# Changes to a minibinder for a Deinococcus DUF1795 protein

The target was a DUF1795 domain-containing protein from Deinococcus.

Target sequence: MKAIPTLLTAAALAASGMTLAQAQTQPAQSTPSAQSNVGAGLPISIQKDDRFLLLSGAGLARAFPNAATRPDVVFVTQDRKVTISLEYRTTSLRAGEITTLLTQYPTVLRRQLPTISTLNTDIVRAGGNQWAQFVMTLPTQNGERRLEQLITSVNNRPMVVTIAGMTDGYKANETAVRNLINSIQVIR

Starting binder sequence: MERVDIVKELLKLIKREAKRFTLEQIEIAISQLAKHNVTKKQFDEIYKKFKKRFKSFTPEERKKLLKFMKDRSNESKFARRLYKKLKKVA

In silico complex, binder last:
Amino acid sequence: MKAIPTLLTAAALAASGMTLAQAQTQPAQSTPSAQSNVGAGLPISIQKDDRFLLLSGAGLARAFPNAATRPDVVFVTQDRKVTISLEYRTTSLRAGEITTLLTQYPTVLRRQLPTISTLNTDIVRAGGNQWAQFVMTLPTQNGERRLEQLITSVNNRPMVVTIAGMTDGYKANETAVRNLINSIQVIR
Amino acid sequence: MERVDIVKELLKLIKREAKRFTLEQIEIAISQLAKHNVTKKQFDEIYKKFKKRFKSFTPEERKKLLKFMKDRSNESKFARRLYKKLKKVA
């Protein structure tokens, strides 16, 4: 149990505004609406629709220049106001430890993001798994930022979904983002 | 995504791990429980576990936890009830 906050520190850093703002300005591609398994090598499937662009290739590498912390898949909304990243981390997280995140992960988040103004935690079910959910708001010079992380265990490793944008941008895209997240199925 | 009953999930966690909770972990659990309706039966189970952990805290930790709950007593029936009961065993 004592290793859980340390194992997720990189995920909290990837949720920071620096890398996500860079992702929102990079070139992105339209993909066919029927593409059902966008995460190559990930233990999940996700169904993207035309409201999302895939950040790929040079754009992904420029947004996340450190390969060790680069998300496996990044989507942006067409208006570029919301970024969704998928990360399958190599650290250990067992399925029985998901609920423990509710009491341990907030400390990690507040350490990495000391300007958090609100933090709400929940447990949700999607794709046959329990996911710990952390919804945060942070003040910035440009207004309020909203950050959401969903974390589950697949094959004893954390599968992390991060959704970030300014609160107004999130609200404008909330239905599309929720549909994308609700399409998640865990494989194996 | 379908929401799960977080009070039930927190109760399972408390039953399993409360004896090892840090002060911060108890405060986080209280903050989450305060946002939801907690039945009398659930409250009694939570209190039993938190009382045991509370008595094993240092005097400084007990004082901090009591203040944490007192500060939230006007906004949460759960925090108020827990404060009143733990204050008596401090």
């Amino acid at each position: 149990m004592k290793a859980i906050p340390t194992l997720l520190t990189a995920a909290a850093l990837a949720a920071s505004g620096m890398t996500l703002a860079q992702a929102q300005t990079q070139p992105a591609q339209s993909t066919p609406s029927a593409q059902s398994n966008v995460g190559a090598g990930l233990p999940i499937s996700i169904q993207k629709d035309d409201r999302f662009l895939l950040l790929s290739g040079a754009g992904l590498a420029r947004a996340f220049p450190n390969a060790a912390t680069r998300p496996d898949v990044v989507f942006v909304t067409q208006d570029r106001k919301v970024t969704i990243s998928l990360e399958y981390r190599t650290t250990s997280l067992r399925a029985g430890e998901i609920t423990t995140l509710l009491t341990q992960y907030p400390t990690v988040l507040r350490r990495q993001l000391p300007t958090i103004s609100t933090l709400n935690t929940d447990i949700v079910r999607a794709g046959g798994n329990q996911w710990a959910q952390f919804v945060m708001t942070l003040p910035t010079q440009n207004g309020e930022r909203r950050l959401e992380q969903l974390i589950t265990s697949v094959n004893n490793r954390p599968m992390v979904v991060t959704i970030a944008g300014m609160t107004d941008g999130y609200k404008a895209n909330e239905t599309a983002v929720r549909n994308l997240i609700n399409s998640i199925q865990v494989i194996r | 995504m379908e929401r799960v009953d977080i009070v039930k999930e927190l109760l399972k966690l408390i039953k399993r791990e409360a004896k090892r909770f840090t002060l911060e972990q108890i405060e986080i659990a209280i903050s989450q429980l305060a946002k939801h309706n907690v039945t009398k039966k659930q409250f009694d189970e939570i209190y039993k576990k938190f009382k045991k952990r509370f008595k094993s805290f240092t005097p400084e930790e007990r004082k901090k936890l009591l203040k944490f709950m007192k500060d939230r007593s006007n906004e949460s029936k759960f925090a108020r009830r827990l404060y009143k009961k733990l204050k008596k065993v401090a």

Nothing here was measured in the laboratory; all structures and effects on binding were predicted by computation.

## Round 1: E9L and Q25E

In the binder's first helix, E9 rested against target T99, while Q25 in its second helix lay on target T103. Predicted affinity fell with E9L and Q25E. The binder could no longer be placed reliably, leaving no contacts to explain the loss, and the starting design remained the reference.

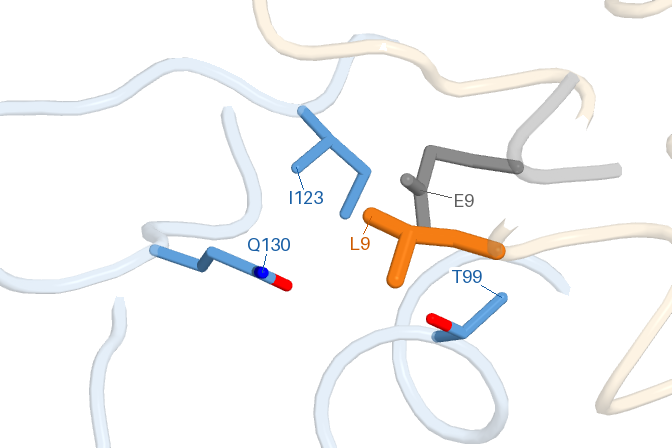
E9L is shown near target T99, I123 and Q130, with the old side chain gray, the new one orange and target residues blue. The close-ups each come from a single predicted structure, whose polar contacts are dashed; the description keeps to bonds found in a majority of the models.

## Round 2: I6Q and Q32S

Binder I6, in the first helix, touched target L102 and D122, and Q32, in the second, hydrogen-bonded to target T121. The I6Q and Q32S variant was inferior by the score. Its pose shifted, with Q6 against target I123 and S32 bonded to target D122. Other polar contacts appeared, but binder M1 lost target A126, L150 and I181, and that hydrophobic packing may have been worth more.

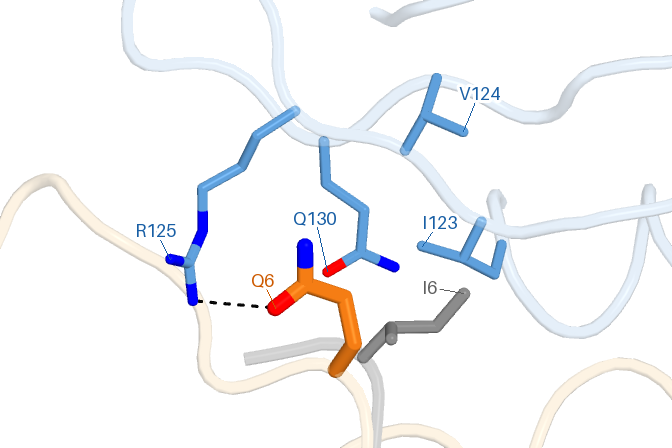
I6Q is shown by target I123, V124 and R125, with the old binder overlaid on the new pose.

## Round 3: E9Y and K35L

E9Y put an aromatic ring at the position touching target T99, and K35L removed a second-helix amine that bonded to target N120. Predicted affinity fell sharply. No dependable pose emerged, and the two effects could not be separated.

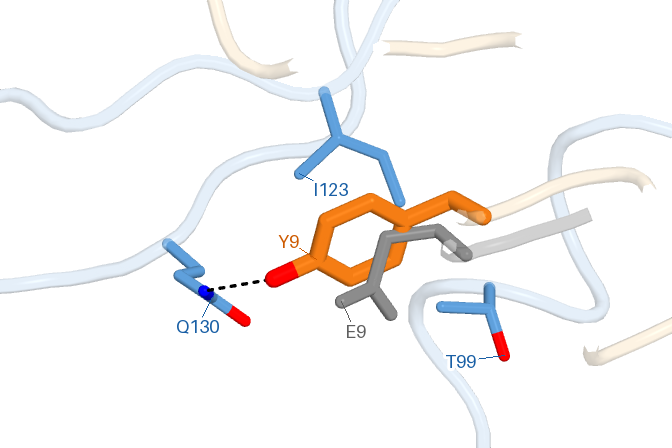
E9Y is shown with target T99, I123 and Q130.

## Round 4: F21L

Binder F21, in the loop between the first two helices, only grazed target T103. Changing it to leucine was expected to reduce affinity greatly. The binder's placement became uncertain. So slight a contact hardly explained this, though the ring may have helped hold the helices in position.

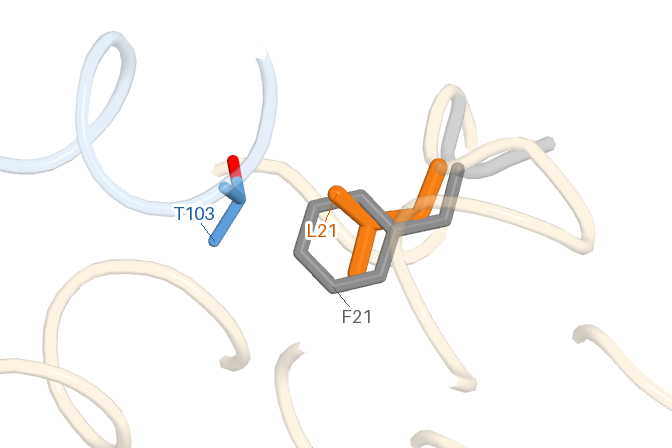
F21L is shown beside target T103.

## Round 5: I6K and Q32Y

Lysine replaced I6, which lay against target L102 and D122, and tyrosine replaced Q32, the partner of target T121. By the score, the result was far inferior to the reference. There was no trustworthy pose to inspect, although either larger side chain might have been hard to accommodate.

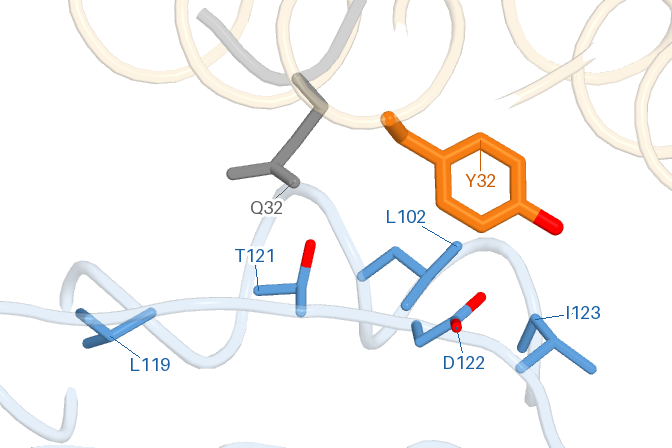
Q32Y is shown among target L102, L119, T121, D122 and I123.

## Round 6: I6T and I28N

Two binder isoleucines became polar: I6, beside target L102 and D122, and I28, which lay in the second helix against target T103 and P106. Predicted affinity rose substantially, and the design carrying I6T and I28N became the reference.

T6 hydrogen-bonded to target D122. N28 kept the old packing while bonding to target T107 and the T103 backbone. Binder Q25 and Q32 gained bonds to target T103 and the T121 backbone, respectively, although binder E24 lost its bond to T107. Compact polar side chains probably suited these sites because they could satisfy groups that isoleucine could only cover.

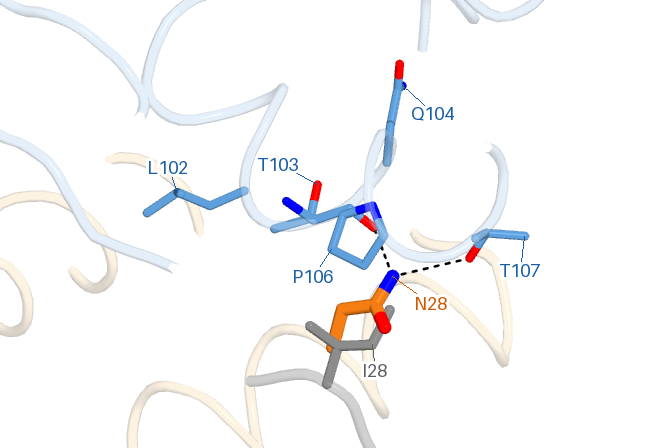
I28N is shown with target T103, P106 and T107.

## Round 7: M1L and K35L

The binder's terminal M1 nestled among target V124, A126, L150 and I181, with its backbone bonded to N182, while binder K35 bonded to target N120. With leucine at both positions, predicted affinity was essentially unchanged, and neither change was kept. L1 reproduced the methionine's contacts, whereas L35 merely brushed target N120 and T121. The lysine's bond therefore seemed dispensable in this background.

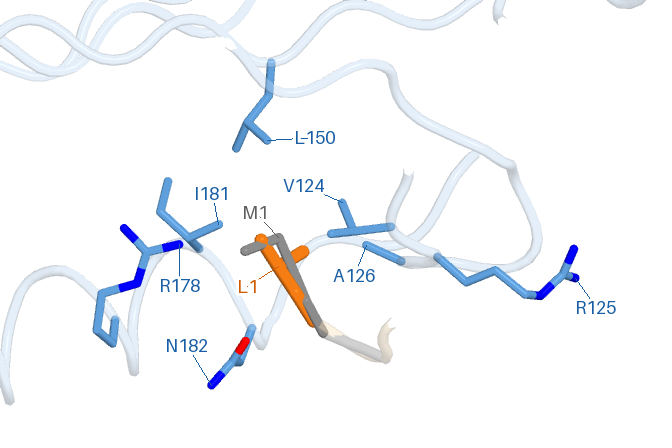
M1L is shown among target V124, A126, L150, I181 and N182.

## Round 8: L13V and E24Y

L13 in the binder's first helix leaned on target T99, and E24 in the second on target T107. Together, L13V and E24Y were expected to reduce affinity markedly. V13 still reached T99, and binder E17 gained a bond to target T100, but Y24 scarcely met T107. Poorer packing was a possible cause, though these modest differences did not account for the size of the loss.

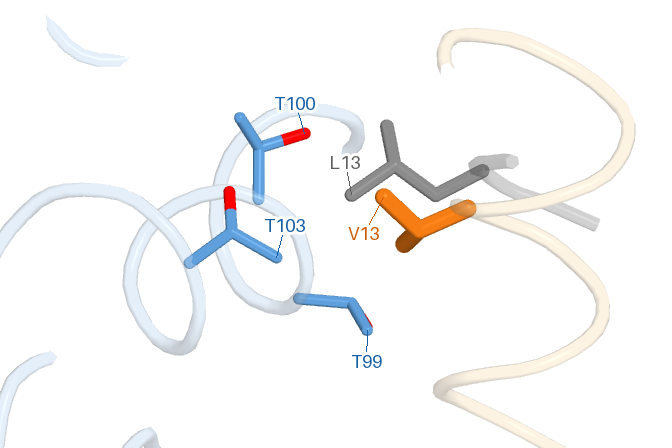
L13V is shown with target T99, T100 and T103.

## Round 9: Q25R and Q32R

Binder Q25 bonded to target T103 and lay against T103 and Q104, while binder Q32 bonded to both the side chain and backbone of target T121. Making both arginine caused a steep fall in predicted affinity. Most contacts survived, apart from the bond to the T121 side chain. Added bulk and positive charge may have mattered, since the contacts alone explained little.

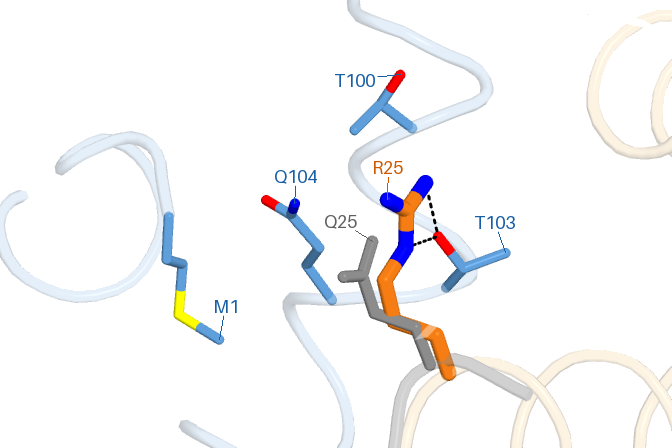
Q25R is shown with target M1, T100, T103 and Q104.

## Round 10: H36K

Binder H36, in the loop after the second helix, had no persistent contact with the target. Lysine there was superior by the score, and H36K joined I6T and I28N in the reference.

K36 formed a salt bridge with target D122 and a hydrogen bond to the T121 backbone. Binder Q32 meanwhile moved its backbone-directed bond from target T121 to L102. Lysine's reach and charge probably let it engage an acidic site that histidine had left alone.

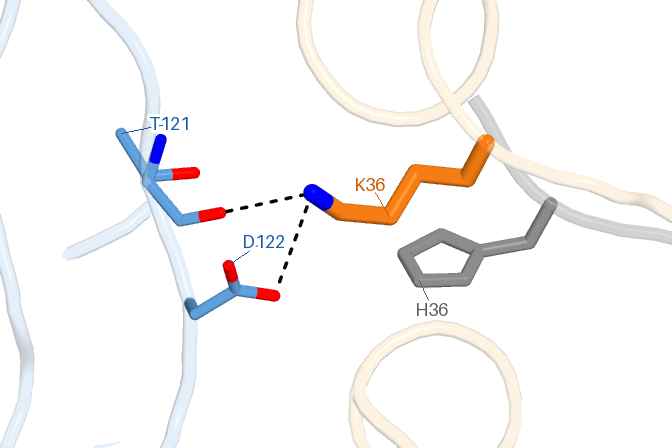
H36K is shown beside target T121 and D122.

## Round 11: Q25A and M69L

Q25A trimmed the side chain that met target T103 and Q104, and M69L altered a fourth-helix residue with no lasting target contact. Predicted affinity fell a long way. A25 hardly reached T103, the pose shifted, and binder Q32 lost its bond to target L102. The missing glutamine was the likelier cause, though this pair alone could not establish that.

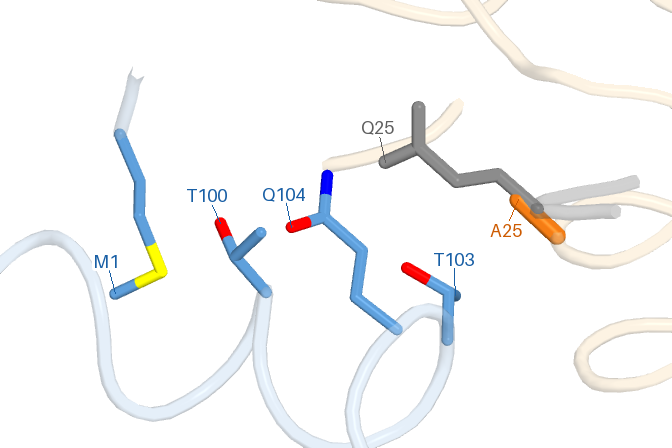
Q25A is shown with target T100, T103 and Q104.

## Round 12: Q25A

Q25A was next made alone, again removing the amide that bonded to target T103. This design too was far inferior by the score. The binder adopted a different pose, with A25 just skimming the target's L13. The loss thus did not require M69L, and Q25 appeared to help fix the binder's position on the target helix.

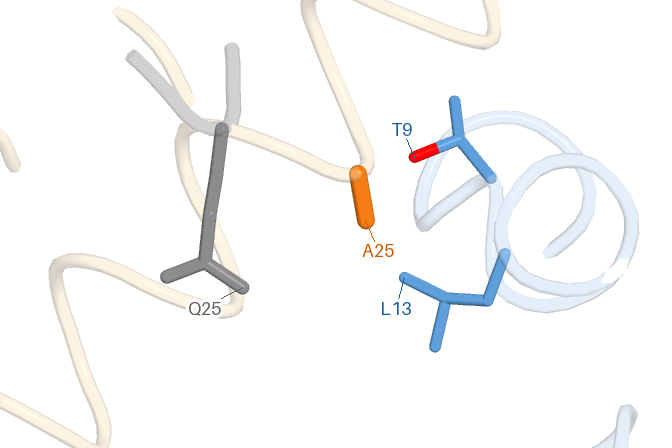
Q25A is shown near target T9 and L13, with the old binder superimposed on the new pose.

## Round 13: M1I and E27Q

Binder M1 sat against target V124, L150 and I181, whereas E27 in the second helix had no regular partner on the target. M1I and E27Q left predicted affinity about level, and the reference stood. I1 lost L150 but kept V124, I181 and the backbone bond to target N182. As with leucine, the patch seemed to accept another sizeable hydrophobic side chain.

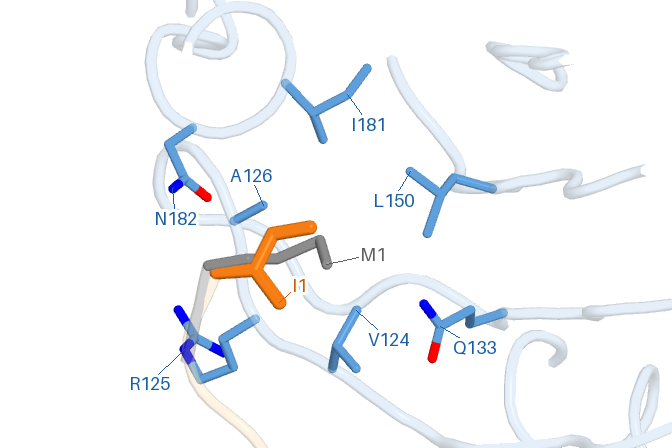
M1I is shown among target V124, L150, I181 and N182.

## Round 14: N28V and K36N

Binder N28 bonded to target T103 and T107, and binder K36 to target T121 and D122. Replacing them with valine and asparagine was expected to reduce affinity severely. In the resulting, different pose, V28 lay on target L102 and T121, and N36 found no stable partner. Valine's side chain cannot hydrogen-bond, and asparagine lacks lysine's length and charge, so either change could have contributed.

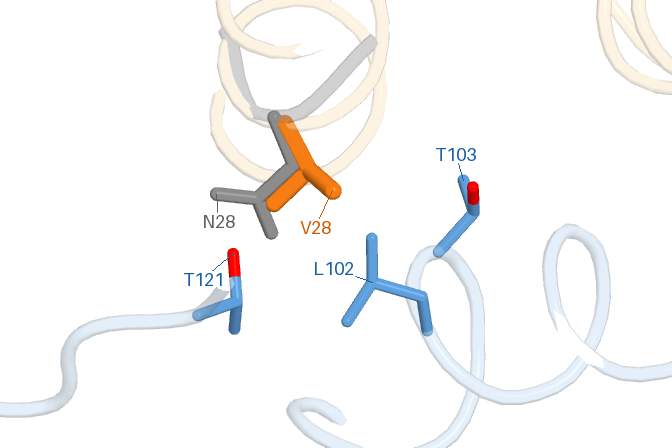
N28V is shown by target L102, T103 and T121, with the old binder overlaid on the new pose.

## Round 15: T6I

Binder T6 lay against target D122 and bonded to both that residue and the I123 backbone. When the original isoleucine was restored, predicted affinity fell heavily. The binder took another pose, with I6 against target L93 and P158. This single reversal showed that T6 mattered to the prediction in its own right, probably through its hydroxyl.

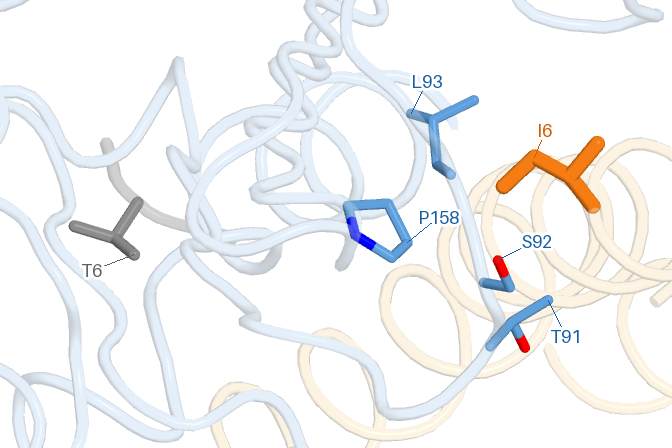
T6I is shown near target L93 and P158, with the old binder superimposed on the new pose.

## The final design and what the target favored

The best design was the reference from round 10, carrying I6T, I28N and H36K. It was far superior to the start by the score, and its interface was modelled with confidence.

Final binder sequence: MERVDTVKELLKLIKREAKRFTLEQIENAISQLAKKNVTKKQFDEIYKKFKKRFKSFTPEERKKLLKFMKDRSNESKFARRLYKKLKKVA

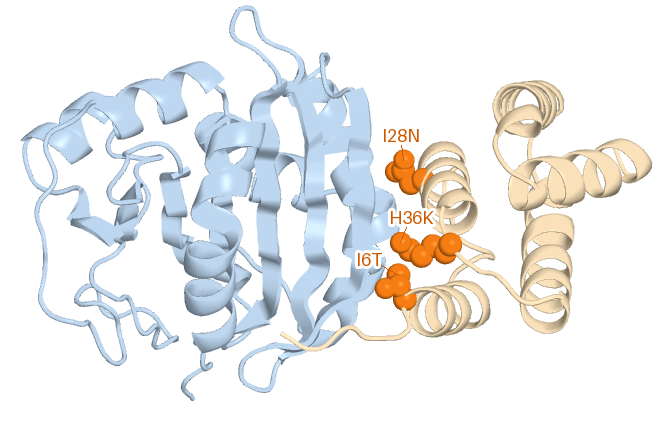
The final complex is shown with the target pale blue, the binder pale orange and side chains that differ from the start as orange spheres.

The predictions favored a binder whose N-terminus ran along a target strand, with E2 and V4 pairing backbone to backbone with target R125 and I123. Methionine, leucine and isoleucine all served at binder position 1, against target V124 and I181. Binder L10 and L13 added packing on target L102 and T99.

Elsewhere the modelled preference was largely polar. Target D122 was best met by a small hydroxyl-bearing residue at binder position 6 and a long, positive one at 36, alongside the untested R3. Amides at binder positions 25, 28 and 32 bonded to target T103, T107 and T121. Single changes supported T6, Q25 and K36, while the case for N28 and Q32 rested on paired changes.

The predictions argued against isoleucine at binder position 6, alanine at 25 and leucine in place of F21, despite that ring's slight contact. Less conclusively, they disfavored long side chains at 6, charged ones at 25, bulky ones at 32 and hydrophobic replacements for E9.